Q: The target is an HRDC domain-containing protein from Thermaceae.

Target sequence: MQCQTFTLRLDHARDLEQLNEFLAQVMPIQVSSSLVMGHTPFWSVLVFYEGEPKTPSSRQISPSAEPSSSPAFEALRKWRSLKAKEEGVPPYVIATNAELQAILKSKPKTPAELGEIRGFSQAKIQKYGREILQILNQAV

Starting minibinder: SIAEEIERGFDVLSNEDDEEDLESAMSSAKKIIKKIAESPESKEKNLRFLRRIHRDLQRRFFSSPPGKAGLFLLLILEAKYYIVMLQ

Modelled complex:
Amino acid sequence: MQCQTFTLRLDHARDLEQLNEFLAQVMPIQVSSSLVMGHTPFWSVLVFYEGEPKTPSSRQISPSAEPSSSPAFEALRKWRSLKAKEEGVPPYVIATNAELQAILKSKPKTPAELGEIRGFSQAKIQKYGREILQILNQAV
Amino acid sequence: SIAEEIERGFDVLSNEDDEEDLESAMSSAKKIIKKIAESPESKEKNLRFLRRIHRDLQRRFFSSPPGKAGLFLLLILEAKYYIVMLQ
Repeated sequence: MQCQTFTLRLDHARDLEQLNEFLAQVMPIQVSSSLVMGHTPFWSVLVFYEGEPKTPSSRQISPSAEPSSSPAFEALRKWRSLKAKEEGVPPYVIATNAELQAILKSKPKTPAELGEIRGFSQAKIQKYGREILQILNQAV
Repeated sequence: SIAEEIERGFDVLSNEDDEEDLESAMSSAKKIIKKIAESPESKEKNLRFLRRIHRDLQRRFFSSPPGKAGLFLLLILEAKYYIVMLQ
């Protein structure tokens, strides 16, 4: 078990990026944090961990799980944005991008086929299923 | 409810890999934590709720895959900030 310290100034995104890169490379066992007030307030963070951190990559462009630009996908995203605004919820409450991509891959024709998509509950099918199927029919 | 909404956001953080979904869940979680801290309820009720969220975030941090731990740590610090300020 090893220990690493981090100093995270408030509102300094770069300090957090270094910590996030470290945490992606090791298994944290215990974390201790303390807010140190003063002229420049900061978080003092101790991370106890297993594993070996590798050479830090600078920003790494993770490939998206899938290329997501298609007319049908964009139509679903536009519909989702409108529904989220109408209901006052974040877009992922309507459907995550993973769920939208699964819908496009399965090409469902019926509400029952929508129910086969992981994470797409009966409540979502009852509430949104008809609209989703209409969009798929029109955009494809 | 607020409790169900934030828990759903934490589930997205644990289970999804799409950058847009993760960004949206992080932004929503930060807004909800702030909303709880600034609620017109009593300070004691707000602290109890924030401490419950902080404990849930700690559990999720230690049970998360390596690539997700940083997201939960950011929210742990967000919740702890308001707990410190309200005490």

Every structure and binding outcome discussed here is computed, not measured.

In round one, what do the binder edits L73F and L74T do?

A: Predicted binding is much stronger. The binder's L73 touches target L19 and L23, while F73 also reaches L16, V31 and V45, apparently filling a hydrophobic hollow. T74 keeps the contact with target L16 and adds a hydrogen bond to target N20, as does the binder's G70 backbone. Either edit could drive the gain, and both enter the parent sequence.

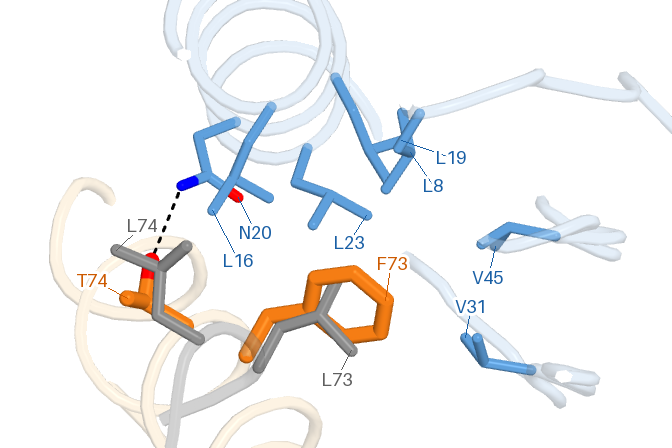
L73F and L74T near target L16, N20 and V45, with old side chains gray, new ones orange and target residues blue. Each close-up shows one of several predicted models, with close polar atoms joined by dashes; a bond that most other predictions lack is treated as absent in the text.

Q: What about F62R with A69R?

A: The prediction is about level, so the parent sequence stays. A69 only grazes target L23, whereas R69 lies against L23 and P28 and hydrogen-bonds to the backbone of L23 and V26. But R62 gives up the phenylalanine's contacts with target P28, I29 and Q30. A gain and a loss may cancel.

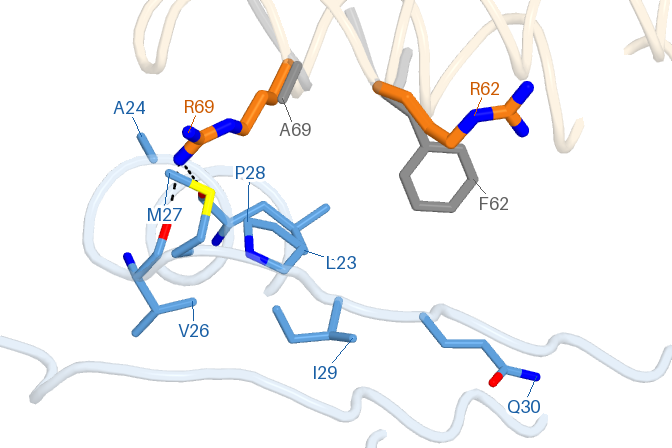
F62R and A69R beside target L23, V26, P28 and I29.

Q: And E16I with L77N?

A: This variant is predicted to bind far worse. In the parent sequence, E16 rests on target T96 and L77 on target W43. The variant cannot be placed reliably, so its contacts are unknown, but polar asparagine plausibly makes a poor partner for the tryptophan ring.

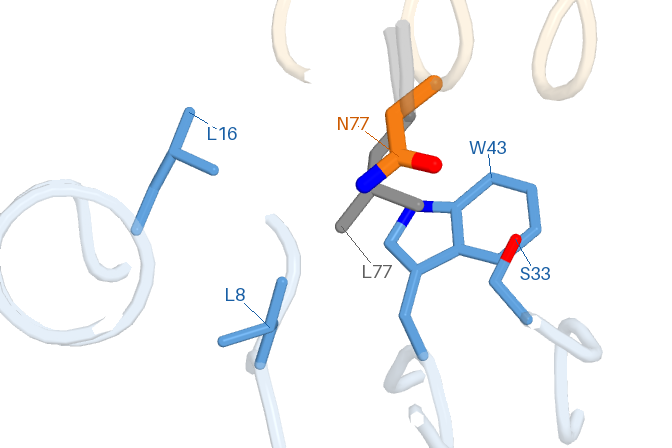
L77N near target L8, L16 and W43.

Q: How do F73A and L77A fare?

A: They come out far behind in the prediction, with no dependable binding arrangement. Alanines are probably too short to fill the hollow by target L19 and V31 or to cover target W43.

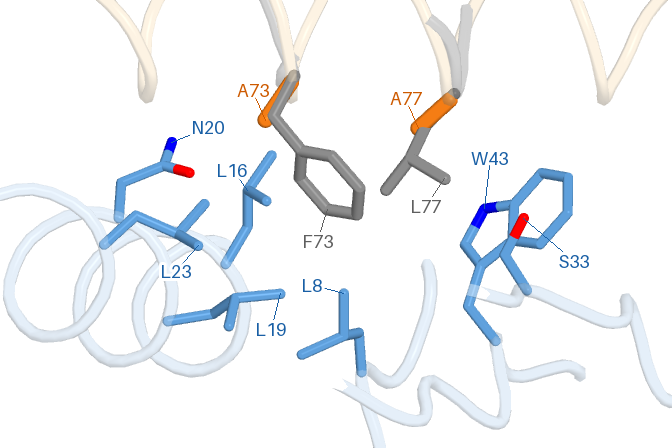
F73A and L77A laid onto the parent's pose, near target L19, L23 and W43.

Q: What happens with T74I and V84D?

A: Predicted binding is much weaker, and the binder's position is uncertain. Isoleucine cannot make T74's hydrogen bond to target N20, and aspartate puts a charge where V84 meets target L35. Either could be costly.

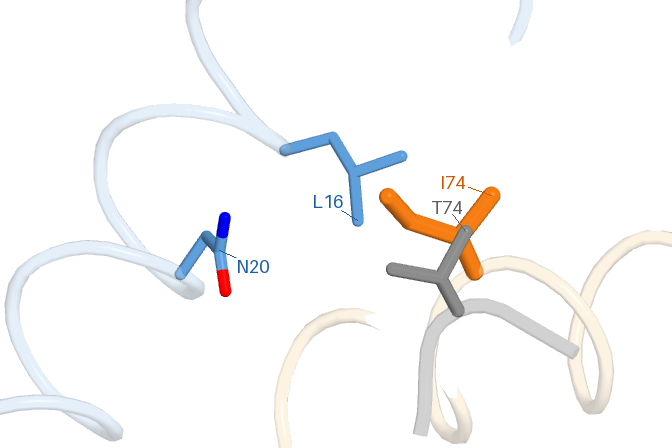
T74I beside target L16 and N20.

Q: Round six pairs G9A with D18S. What is the result?

A: The pair is predicted to bind better and joins the parent sequence. Like D18, S18 touches and hydrogen-bonds to target N97, but it carries no negative charge near target E66, which may relieve repulsion. Binder position 9 skims target Y92 either way. Elsewhere, binder R8 gains contact with that tyrosine, and binder S28 loses target P90.

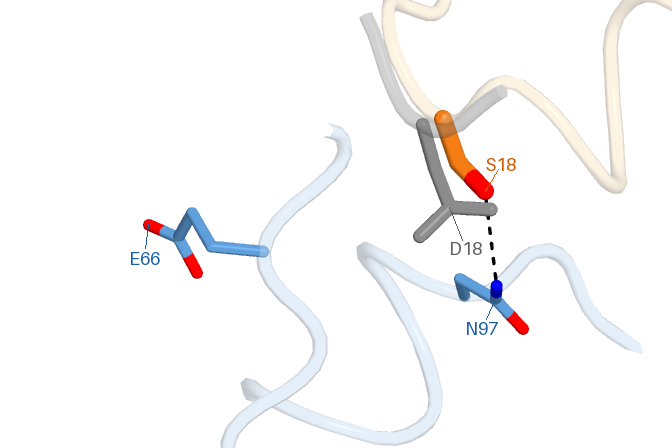
D18S near target E66 and N97.

Q: What about L77F and K80Q?

A: They fall far behind in the prediction. F77 reaches target L8 and V45 as well as W43. Q80 keeps target W43 and a hydrogen bond to S33, but lacks lysine's bond to the S33 backbone. Binder G70 also loses its bond to target N20, and binder Y81 loses target L10 and L35. The larger ring may unseat its helix, though Q80 could share the blame.

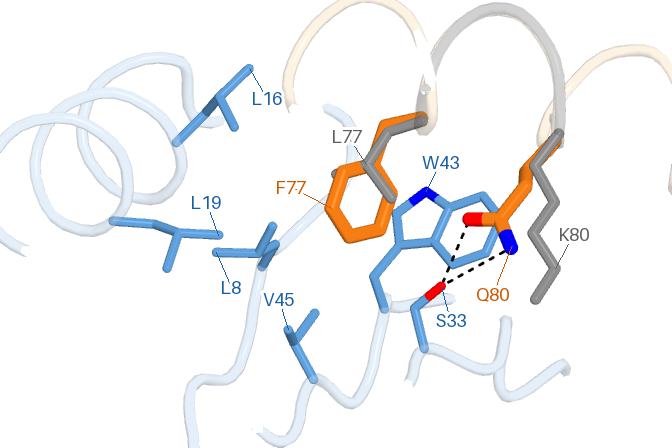
L77F and K80Q near target L8, S33, W43 and V45.

Q: And A9D with S28V?

A: Predicted binding is weaker. Valine cannot make S28's hydrogen bond to target Y92, and neither new residue holds a lasting contact. The binder shifts, taking its R8 and V12 off that tyrosine. New contacts with target P28 and V31 apparently do not compensate.

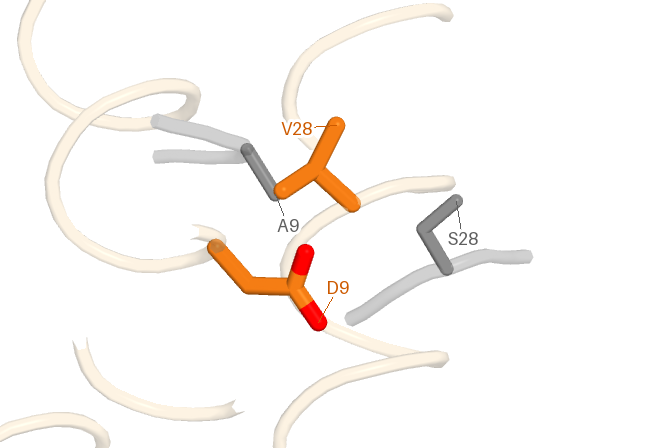
A9D and S28V, with the old binder laid onto the new pose.

Q: How does F61Y with L77V compare?

A: It is predicted to bind much worse, and no trustworthy pose emerges. F61 sits among target L23, P28 and V31, a nonpolar setting that may not suit a hydroxyl. Valine may also fall short of target W43.

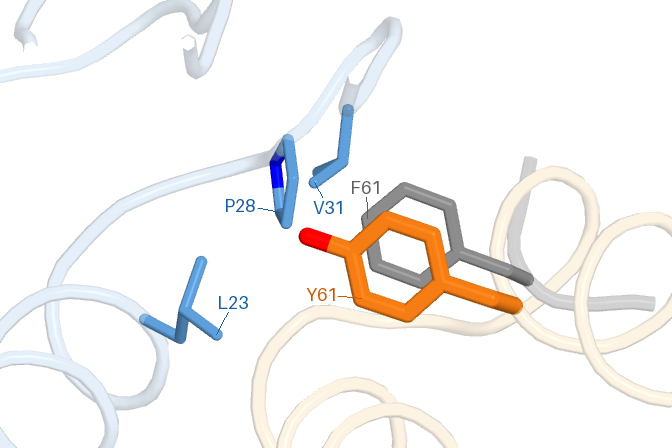
F61Y among target L23, P28 and V31.

Q: What do A25W and L77F do together?

A: Predicted binding is far weaker. A25 touches target Y92, but W25 finds no stable partner. F77 adds target L8, L16, S33 and V45, yet the binder moves, losing contacts with target V93 and T96 and a hydrogen bond to N97. Both rounds with F77 suggest that extra contact at one position can come with losses elsewhere.

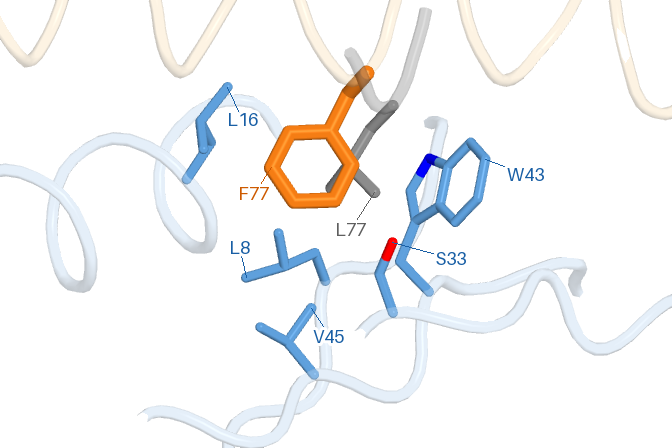
L77F near target L8, L16, S33, W43 and V45.

Q: What about A9P with A69R?

A: This pair comes out ahead in the prediction, and both edits enter the parent sequence. R69 again bonds to the backbone of target L23 and V26, this time with binder F62 intact. P9, like alanine, only brushes target Y92. Binder Y81 gains target W43, while contacts from binder R8, D21 and A25 to target V93, N97 and Y92 fade. Arginine's bonds are a plausible cause, but proline may contribute.

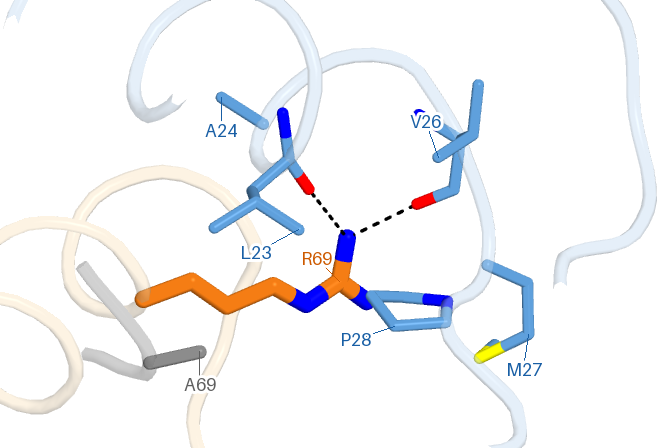
A69R beside target L23, V26 and P28.

Q: And F73R with Y81R?

A: The variant is predicted to bind far worse and cannot be positioned with confidence. F73 fills the hydrophobic hollow and Y81 covers target L10, L35 and W43, so charged replacements probably suit these surfaces poorly.

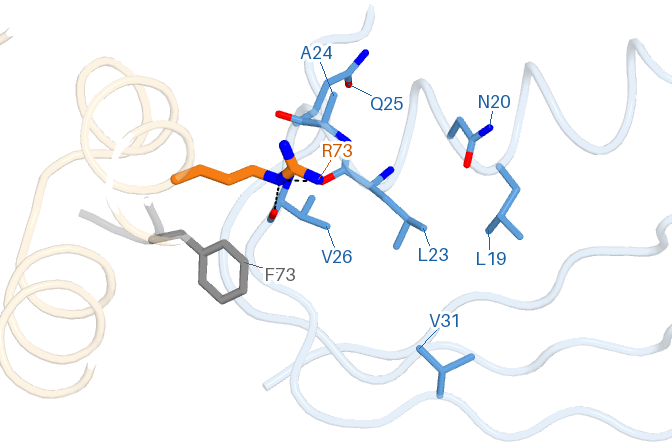
F73R near target L19, L23 and V31.

Q: How do K80H and Y82H fare?

A: They come out behind in the prediction. H80 still touches target W43, but bonds to the side chain of target S33, where lysine reaches its backbone. That backbone bond may matter. Binder position 82 has no lasting target contact in either form, so contacts cannot explain any part it plays.

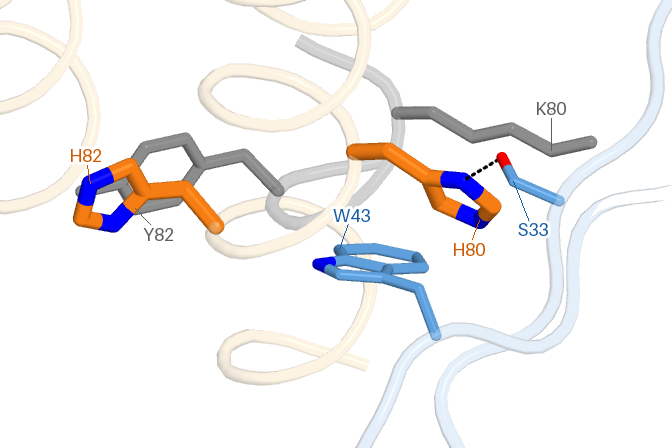
K80H and Y82H with target S33 and W43.

Q: What happens with P66M and R69I?

A: Predicted binding is weaker. M66 extends proline's contact with target A24 to Q25 and V26. I69 still lies against target L23 and P28 but cannot make arginine's hydrogen bonds, and binder F62 loses P28. The added packing seems not to cover those losses.

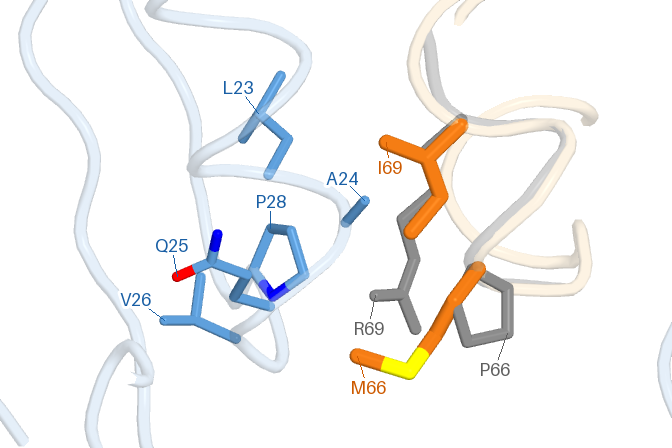
P66M and R69I near target L23, A24 and V26, with the old binder laid onto the new pose.

Q: What about R8G with G70N?

A: This variant is predicted to bind worse. G8 loses arginine's hydrogen bond to the backbone of target Y92. N70 touches target N20, but G70's backbone bond to it is gone, perhaps because a side chain prevents so close an approach.

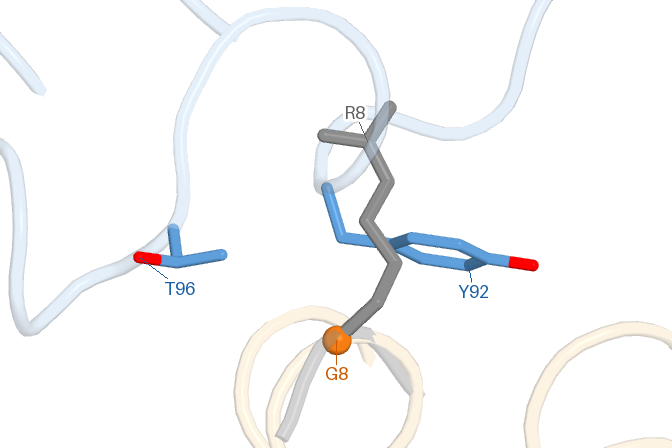
R8G near target Y92 and T96, with the old binder laid onto the new pose.

Q: And R8M with A25L?

A: The pair comes out behind in the prediction. L25 meets target Y92 more fully than alanine does, while M8 merely grazes target V93. Removing arginine takes a positive charge away from target K124, but losing the bond to the Y92 backbone again may outweigh that relief.

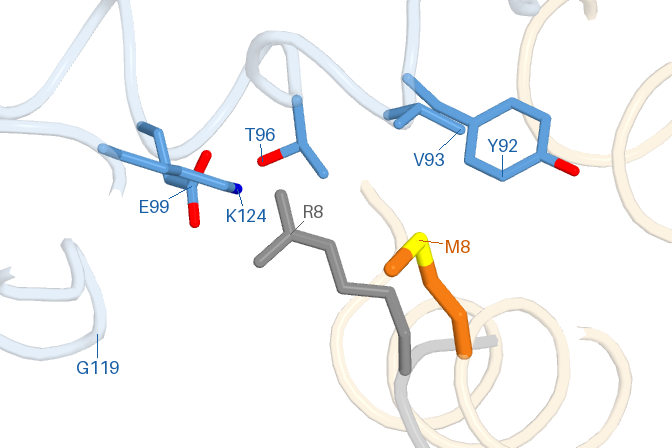
R8M near target Y92, V93 and K124.

Q: Which design ranks highest overall?

A: The one from round eleven, carrying G9P, D18S, A69R, L73F and L74T. It is predicted to bind far better than the start, with a confidently modelled interface.

Final sequence: SIAEEIERPFDVLSNEDSEEDLESAMSSAKKIIKKIAESPESKEKNLRFLRRIHRDLQRRFFSSPPGKRGLFFTLILEAKYYIVMLQ

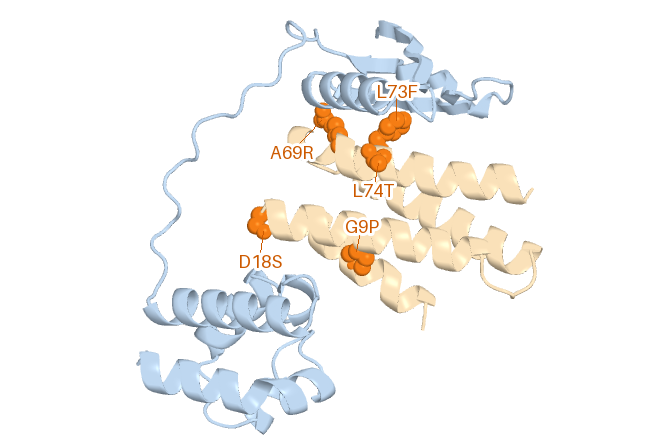
The final complex, with the target pale blue, the binder pale orange and side chains that differ from the start as orange spheres.

Q: What does this target want from a binder?

A: The predictions favor a hydrophobic core drawn mostly from the binder's fourth helix: F73 in the hollow around target L19 and V31, L77 on target W43, and Y81 and V84 by target L35. From the third helix, F61 and F62 cover the area around target P28.

Around that core, they favor hydrogen bonds: R69 to the backbone of target L23 and V26, K80 to the backbone of target S33, and G70 and T74 to target N20. At a second patch, binder R8, V12, S24 and S28 surround target Y92, and a neutral residue seems preferable at binder position 18, near target E66.

They disfavor charging or shrinking the core residues, and trading those hydrogen bonds for nonpolar bulk. Every variant that replaces binder L77 falls far behind in the prediction. Because the edits come in pairs, each single-position preference remains an inference.